# A helical minibinder for limonene-1,2-epoxide hydrolase

The binder covers a surface of Mycobacterium limonene-1,2-epoxide hydrolase formed by helices, strands and loops, with both hydrophobic and polar side chains. All structures and outcomes here are computational predictions, and none comes from an assay.

Target sequence: MPEGVANKSETEQLVLDFIHAAYGQHMNIEAMAALMADDFAWQLHVPLSPVVVGRDAARAELEKHNSLSTGMIEGSEIRTIVSSGDTVVVERIDVNSMNGVTVKFFVTAIFEVRNGTITHWREYWDTSHVARQLGIDPAHMFDPLAGDS

Starting binder: SEGMSLEELEETLRKLEELAREVKARLRRAAEEGPKADRRQTRIDMYLAIVLGELIMTVEFLIAEKKRQ

Backbone model:
Amino acid sequence: MPEGVANKSETEQLVLDFIHAAYGQHMNIEAMAALMADDFAWQLHVPLSPVVVGRDAARAELEKHNSLSTGMIEGSEIRTIVSSGDTVVVERIDVNSMNGVTVKFFVTAIFEVRNGTITHWREYWDTSHVARQLGIDPAHMFDPLAGDS
Amino acid sequence: SEGMSLEELEETLRKLEELAREVKARLRRAAEEGPKADRRQTRIDMYLAIVLGELIMTVEFLIAEKKRQ
Repeated sequence: MPEGVANKSETEQLVLDFIHAAYGQHMNIEAMAALMADDFAWQLHVPLSPVVVGRDAARAELEKHNSLSTGMIEGSEIRTIVSSGDTVVVERIDVNSMNGVTVKFFVTAIFEVRNGTITHWREYWDTSHVARQLGIDPAHMFDPLAGDS
Repeated sequence: SEGMSLEELEETLRKLEELAREVKARLRRAAEEGPKADRRQTRIDMYLAIVLGELIMTVEFLIAEKKRQ
């Protein structure tokens, strides 16, 4: 009965490697892409974001998002990592900071793994909680300044 | 007609990308200024960066969908 431990360790380590590539000192899109399946499917926010399908498409979207980020990634804390078969669930807190402004993303991420690559990455987080940290009332999305003047 | 035409979607994408470049430039200047930068403007721009990223991804998806029709 040798297979359960080896599979679990490899699956979780693959996802840990991916997260550390994404949220270490710098986002390393090349290292992330090396861990993606050809048919990799990424959903930045469930259910609001479209699903980006394909490693090349995901790489391009990650480059765009990294470009919009102004180097403000301060760090990421993994709170929970569990797996069942080829599915890995990670709870983490991502912290972005710039100019004394801090925003935290409380994220639950689900990864699916096949043959040593990640086939799916989807994330659940509260957009209203993010908006409130930044002084934006979500009810006033089209007028983000209304709540503070 | 219902929904946006491919031409309207592509024009919307160009406008969103222009706005994203402006937001990125403001955030970059804020990082360079450090504590002197306007923190209220920084909060707004950080939020705009998130929203524009989502909108650009969505419009790109709709353009791809339109081209398959």

The binder has two helices. The first meets target Ser67 and Met98, while the second runs from target Val101 and Leu134 to Pro50. Each step mutates the binder, starting from the best design so far, and is judged against that design.

Step 1. Arginine 39 to leucine with methionine 46 to tryptophan ranks worse. In the second helix, Arg39 lies against target Val101, and Met46 fits among target Met72, Asn96, Val101 and Leu134. The variant has no reliable pose. Tryptophan may be too bulky, but either mutation could be responsible.

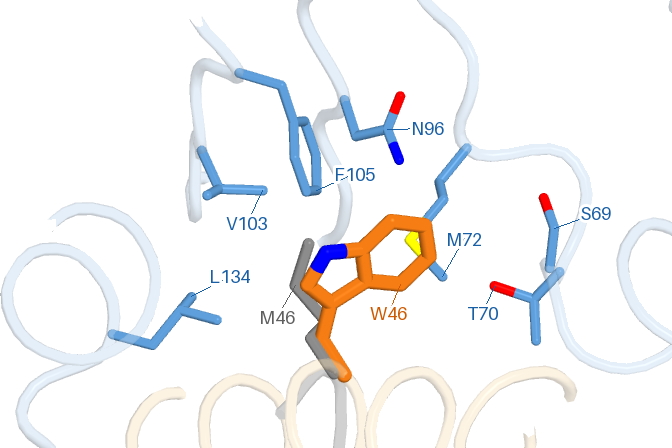
Methionine 46 to tryptophan, overlaid on the earlier pose near target Met72, Asn96 and Leu134, with the old side chain gray, the new orange and the target blue. Only one of the repeated predictions is pictured each time, with dashes for its possible hydrogen bonds; the text goes by what most predictions agree on, which may be fewer bonds.

Step 2. Arginine 39 to glutamate, tyrosine 47 to leucine and isoleucine 50 to phenylalanine are together predicted to be deleterious. Tyr47 originally covers target Ala131, Leu134 and Ile136, and Ile50 meets target Phe105. Both hydrophobic contacts are reshaped alongside a charge reversal, and no dependable pose emerges to separate the effects.

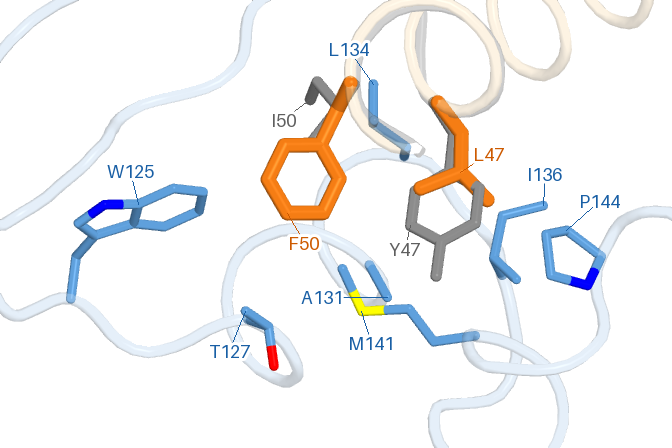
Tyrosine 47 to leucine and isoleucine 50 to phenylalanine, near target Ala131, Leu134 and Ile136.

Step 3. With glutamate 54 to tyrosine and leucine 55 to lysine, predicted binding is much stronger. Position 54, midway along the second helix, trades a hydrogen bond to target Ser49 for packing against target Leu48. Position 55 makes no lasting contact either way, so the ring is the likelier, though unproven, cause. Both mutations are kept.

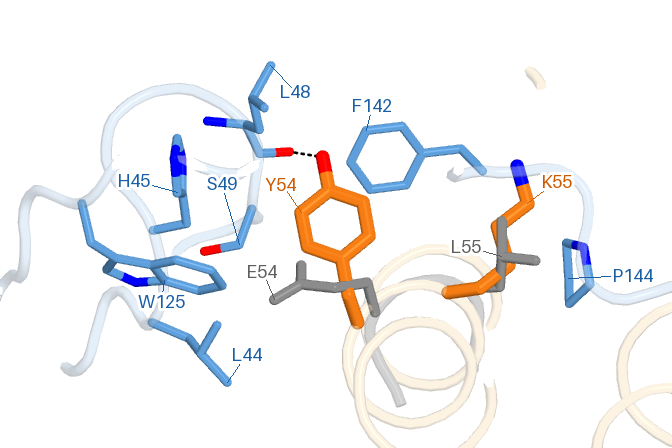
Glutamate 54 to tyrosine and leucine 55 to lysine, near target Leu48 and Ser49.

Step 4. Methionine 46 to phenylalanine with glutamate 60 to tyrosine ranks far worse. The pair replaces a flexible, well-packed side chain with a rigid ring and removes a salt bridge to target Lys64. The pose is too uncertain to apportion the damage.

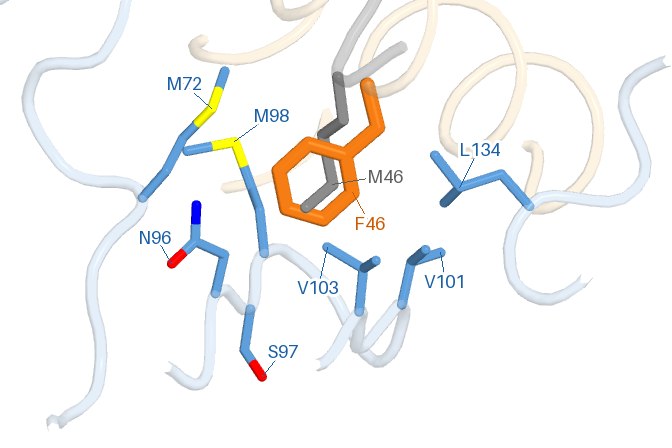
Methionine 46 to phenylalanine, near target Met72, Asn96 and Val101.

Step 5. For methionine 46 to alanine with tyrosine 54 to arginine, predicted affinity decreases sharply. Again the binder cannot be placed reliably. Alanine probably leaves a cavity, and arginine brings charge to where the ring met target Leu48.

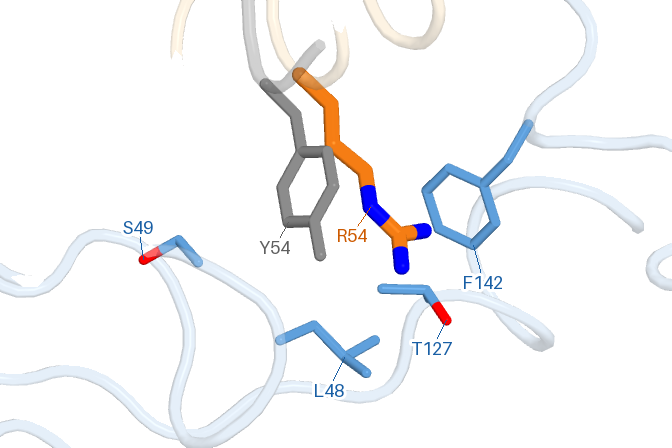
Tyrosine 54 to arginine, overlaid on the earlier pose near target Leu48 and Phe142.

Step 6. Arginine 43 to leucine is predicted to be deleterious. Arginine spans target Val101 and Leu134, whereas leucine reaches only Val101. New contacts with target Pro144 and Leu145 elsewhere do not compensate, suggesting that reach matters more here than hydrophobicity.

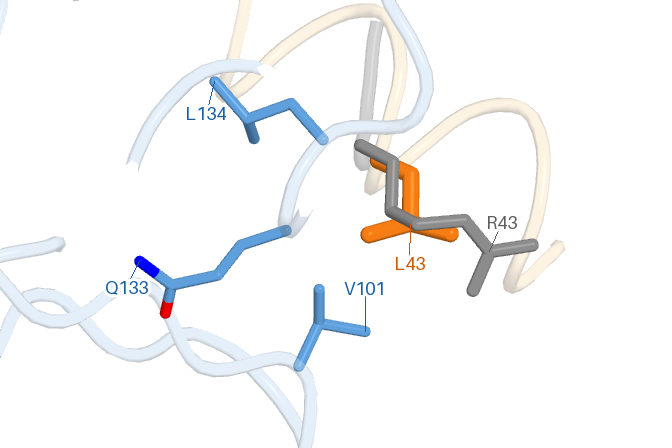
Arginine 43 to leucine, near target Val101 and Leu134.

Step 7. Alanine 31 to histidine with tyrosine 54 to phenylalanine ranks better. His31, in the first helix, only grazes target Met98. Phe54 keeps the contact with target Leu48 and adds Leu44, His45, Trp125 and Phe142. Losing the hydroxyl plausibly lets the ring settle into this largely hydrophobic pocket. Both mutations are carried forward.

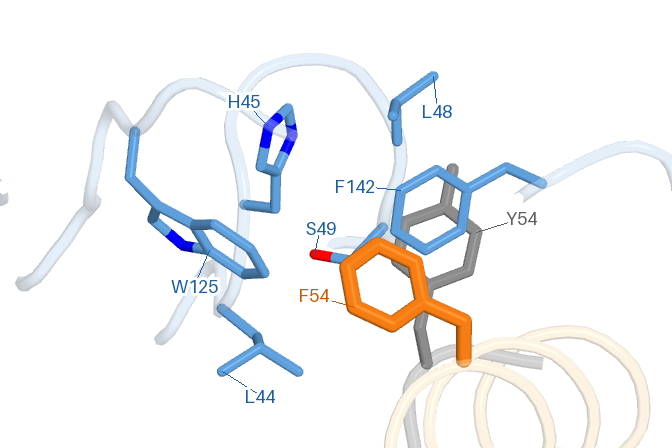
Tyrosine 54 to phenylalanine, near target Leu44, His45, Trp125 and Phe142.

Step 8. With phenylalanine 54 to serine and phenylalanine 61 to tyrosine, predicted binding is weaker. Either ring at 61 rests on target Pro50, but Ser54 merely brushes target Ser49. The vacated pocket is the likelier explanation.

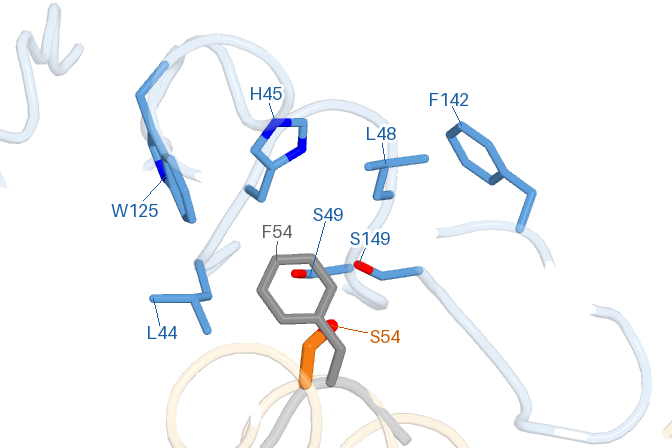
Phenylalanine 54 to serine, near target Leu48, Ser49 and Trp125.

Step 9. Lysine 24 to serine with glutamate 60 to tyrosine is predicted to be strongly deleterious. Ser24, in the first helix, loses lysine's hydrogen bond to target Ser67. Tyr60 escapes the like charge of target Glu61 and lies against Lys64, but cannot form the salt bridge. Either lost polar interaction may matter.

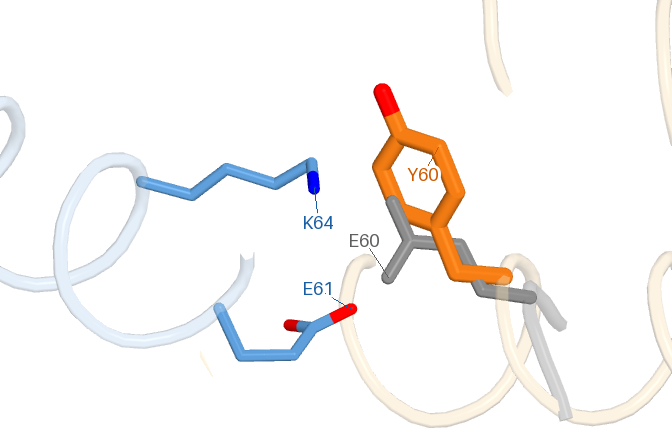
Glutamate 60 to tyrosine, near target Glu61 and Lys64.

Step 10. Arginine 39 to phenylalanine with phenylalanine 54 to tyrosine ranks far worse. Phe39 touches target Asn99 but gives up arginine's hydrogen bond to its backbone and the contact with Val101. Tyr54 retreats to target Leu48 alone, consistent with a pocket that disfavors the hydroxyl.

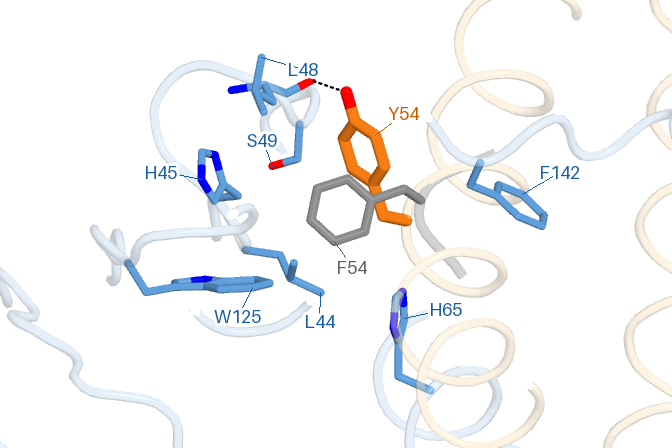
Phenylalanine 54 to tyrosine, near target Leu44, Leu48 and Trp125.

Step 11. With glycine 53 to phenylalanine and phenylalanine 54 to serine, predicted affinity decreases. Where glycine scarcely met target Leu68, Phe53 contacts target Trp42, Leu44, Glu61, Lys64 and His65. Ser54 retains only target Phe142. A neighboring ring apparently cannot substitute for one at 54.

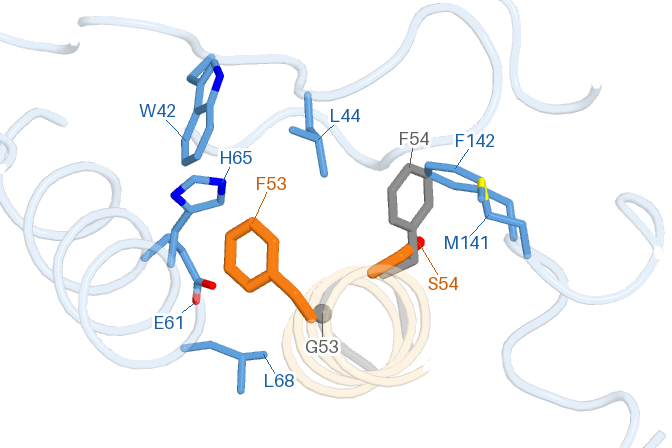
Glycine 53 to phenylalanine and phenylalanine 54 to serine, near target Trp42, His65 and Phe142.

Step 12. Methionine 57 to alanine weakens predicted binding. Methionine extends from the second helix to target Trp42, Leu44, Pro50 and Val52, while alanine reaches only Pro50. This lone mutation suggests that filling the hydrophobic patch is worthwhile.

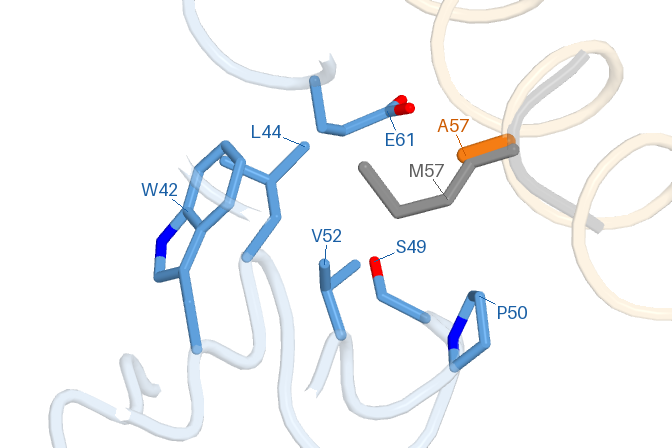
Methionine 57 to alanine, near target Trp42, Leu44, Pro50 and Val52.

Step 13. Threonine 42 to leucine is predicted to be beneficial. Early in the second helix, leucine keeps threonine's contacts with target Met98 and Val101 and adds packing against Asn99. Binder His31 and Gly34 also gain hydrogen bonds, to target Gly71 and Asn99 respectively. The larger nonpolar side chain seems to seat this end better, and it is kept.

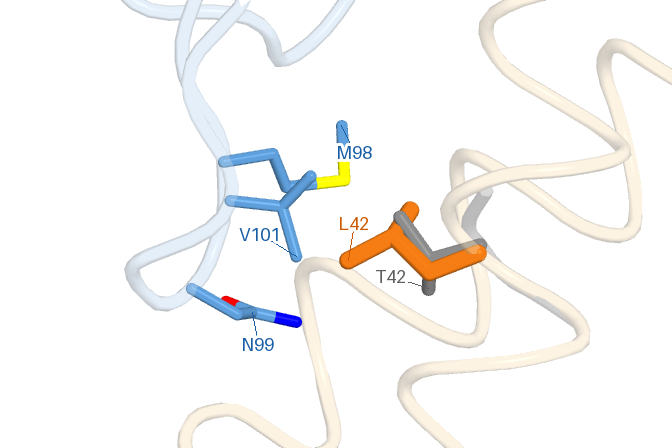
Threonine 42 to leucine, near target Met98, Asn99 and Val101.

Step 14. Leucine 48 to isoleucine, valine 51 to tyrosine and glutamate 60 to methionine together rank far worse. Binder position 48 has no persistent contact, Tyr51 shifts from target Met141 to Phe142, and Met60 touches target Lys64 without a salt bridge. The first helix also loses contacts, perhaps because the bulky tyrosine displaces the binder.

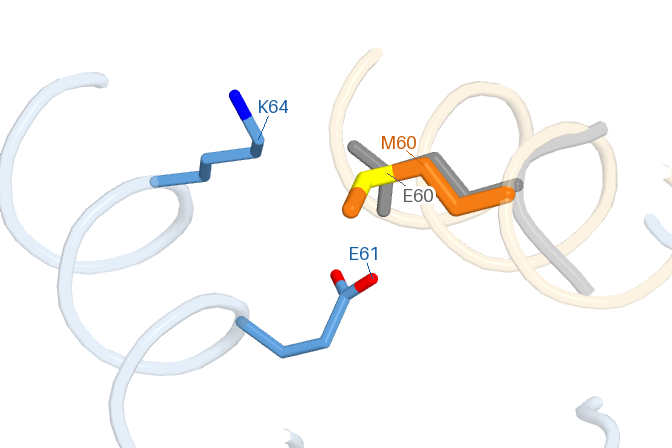
Glutamate 60 to methionine, near target Glu61 and Lys64.

Step 15. With glutamate 2 to threonine, tyrosine 47 to phenylalanine and valine 51 to alanine, predicted affinity increases. Position 2, in the terminal loop, stays clear of the target. Phe47 adds target Ala131 and His140 to tyrosine's Leu134, Ile136 and Met141, while Ala51 meets target Pro144 as well as Met141. Binder Lys15 and Leu16 now reach target Leu145. Trimming the side chains may permit a closer approach, and all three mutations are retained.

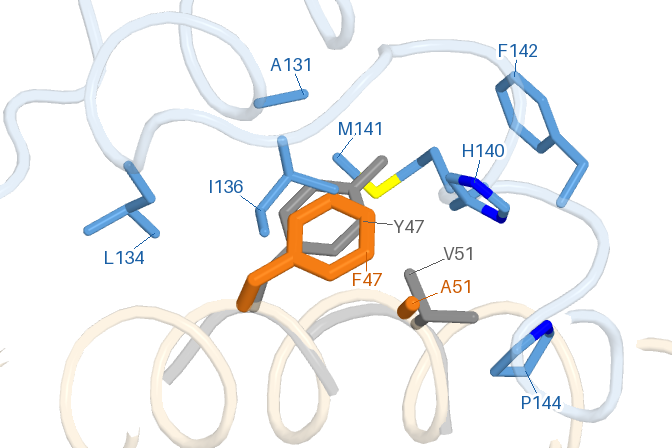
Tyrosine 47 to phenylalanine and valine 51 to alanine, near target Ile136, Met141 and Pro144.

Step 16. Phenylalanine 47 to histidine with alanine 51 to arginine ranks worse. His47 hydrogen-bonds to the backbone of target Gln133 but keeps only Leu134 from the old packing. Arg51 leaves target Met141 and Pro144 for Ile136. Polar groups appear poorly suited to this mostly hydrophobic patch.

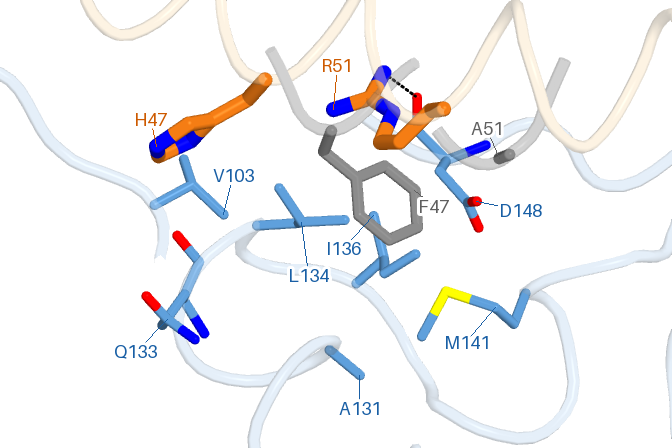
Phenylalanine 47 to histidine and alanine 51 to arginine, near target Gln133, Leu134 and Ile136.

Step 17. Arginine 43 to glutamate with lysine 55 to glutamate is predicted to be neutral. Glu43 still spans target Val101 and Leu134, unlike the earlier leucine, and Glu55 preserves lysine's contact with target Pro144. Packing seems more important than the sign of the charge. The best design so far is unchanged.

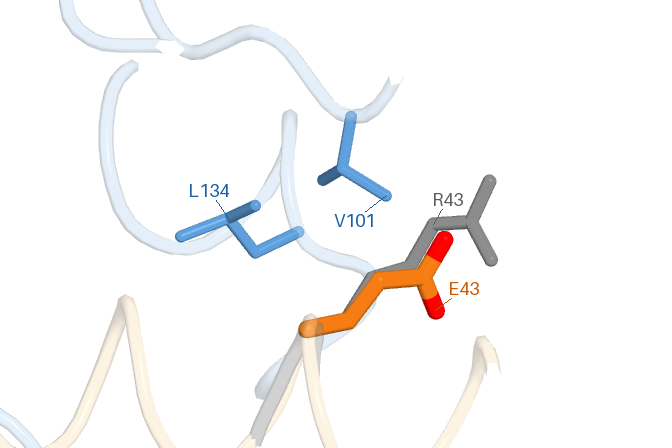
Arginine 43 to glutamate, near target Val101 and Leu134.

Step 18. Leucine 42 to alanine makes predicted binding much weaker. Alanine loses target Met98 and only skims Asn99 and Val101, and binder His31 loses its hydrogen bond to target Gly71. Together with step 13, this argues for hydrophobic bulk at 42.

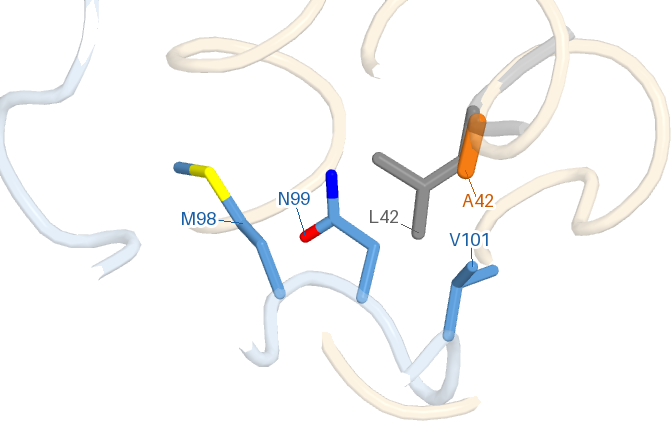
Leucine 42 to alanine, near target Met98, Asn99 and Val101.

Step 19. Methionine 46 to lysine is predicted to be strongly deleterious. Lysine keeps target Val101 and Leu134 and hydrogen-bonds to Asn96, but loses Met72 and Ser97. Burying a charge probably costs more than that bond repays.

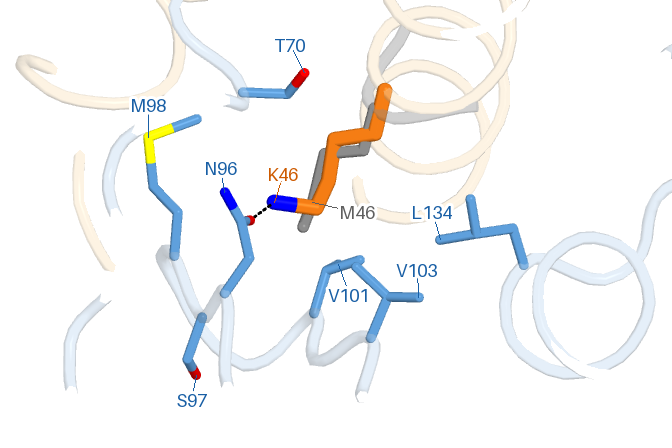
Methionine 46 to lysine, near target Asn96, Val101 and Leu134.

The best design overall comes from step 15. It ranks far better than the start, and its interface is predicted with confidence.

Final binder: STGMSLEELEETLRKLEELAREVKARLRRAHEEGPKADRRQLRIDMFLAIALGFKIMTVEFLIAEKKRQ

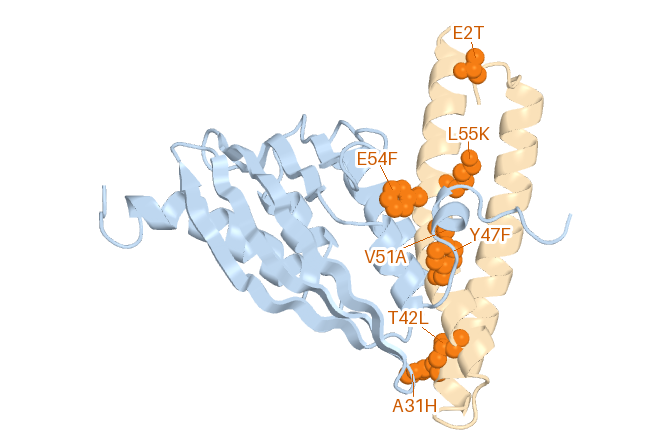
The final complex, with the target pale blue, the binder pale orange and side chains that differ from the start as orange spheres.

The predictions favor a hydrophobic face along the binder's second helix. Single mutations support leucine at 42 against target Met98 and Val101, methionine at 46 between target Met72 and Leu134, and methionine at 57 against target Trp42 and Leu44. Position 43 seems to need a side chain that reaches target Leu134, with either charge tolerated.

Combined mutations point to phenylalanine at 54 beside target Leu48 and Trp125, phenylalanine at 47 against target Ile136 and Met141, and a small residue at 51. They also favor keeping Lys24, Arg39 and Glu60 for their polar contacts with target Ser67, Asn99 and Lys64, although none was tested alone. The predictions disfavor shrinking 42, 54 or 57, placing charge or a rigid ring at 46, enlarging 51, and putting polar groups on the rings at 47 and 54.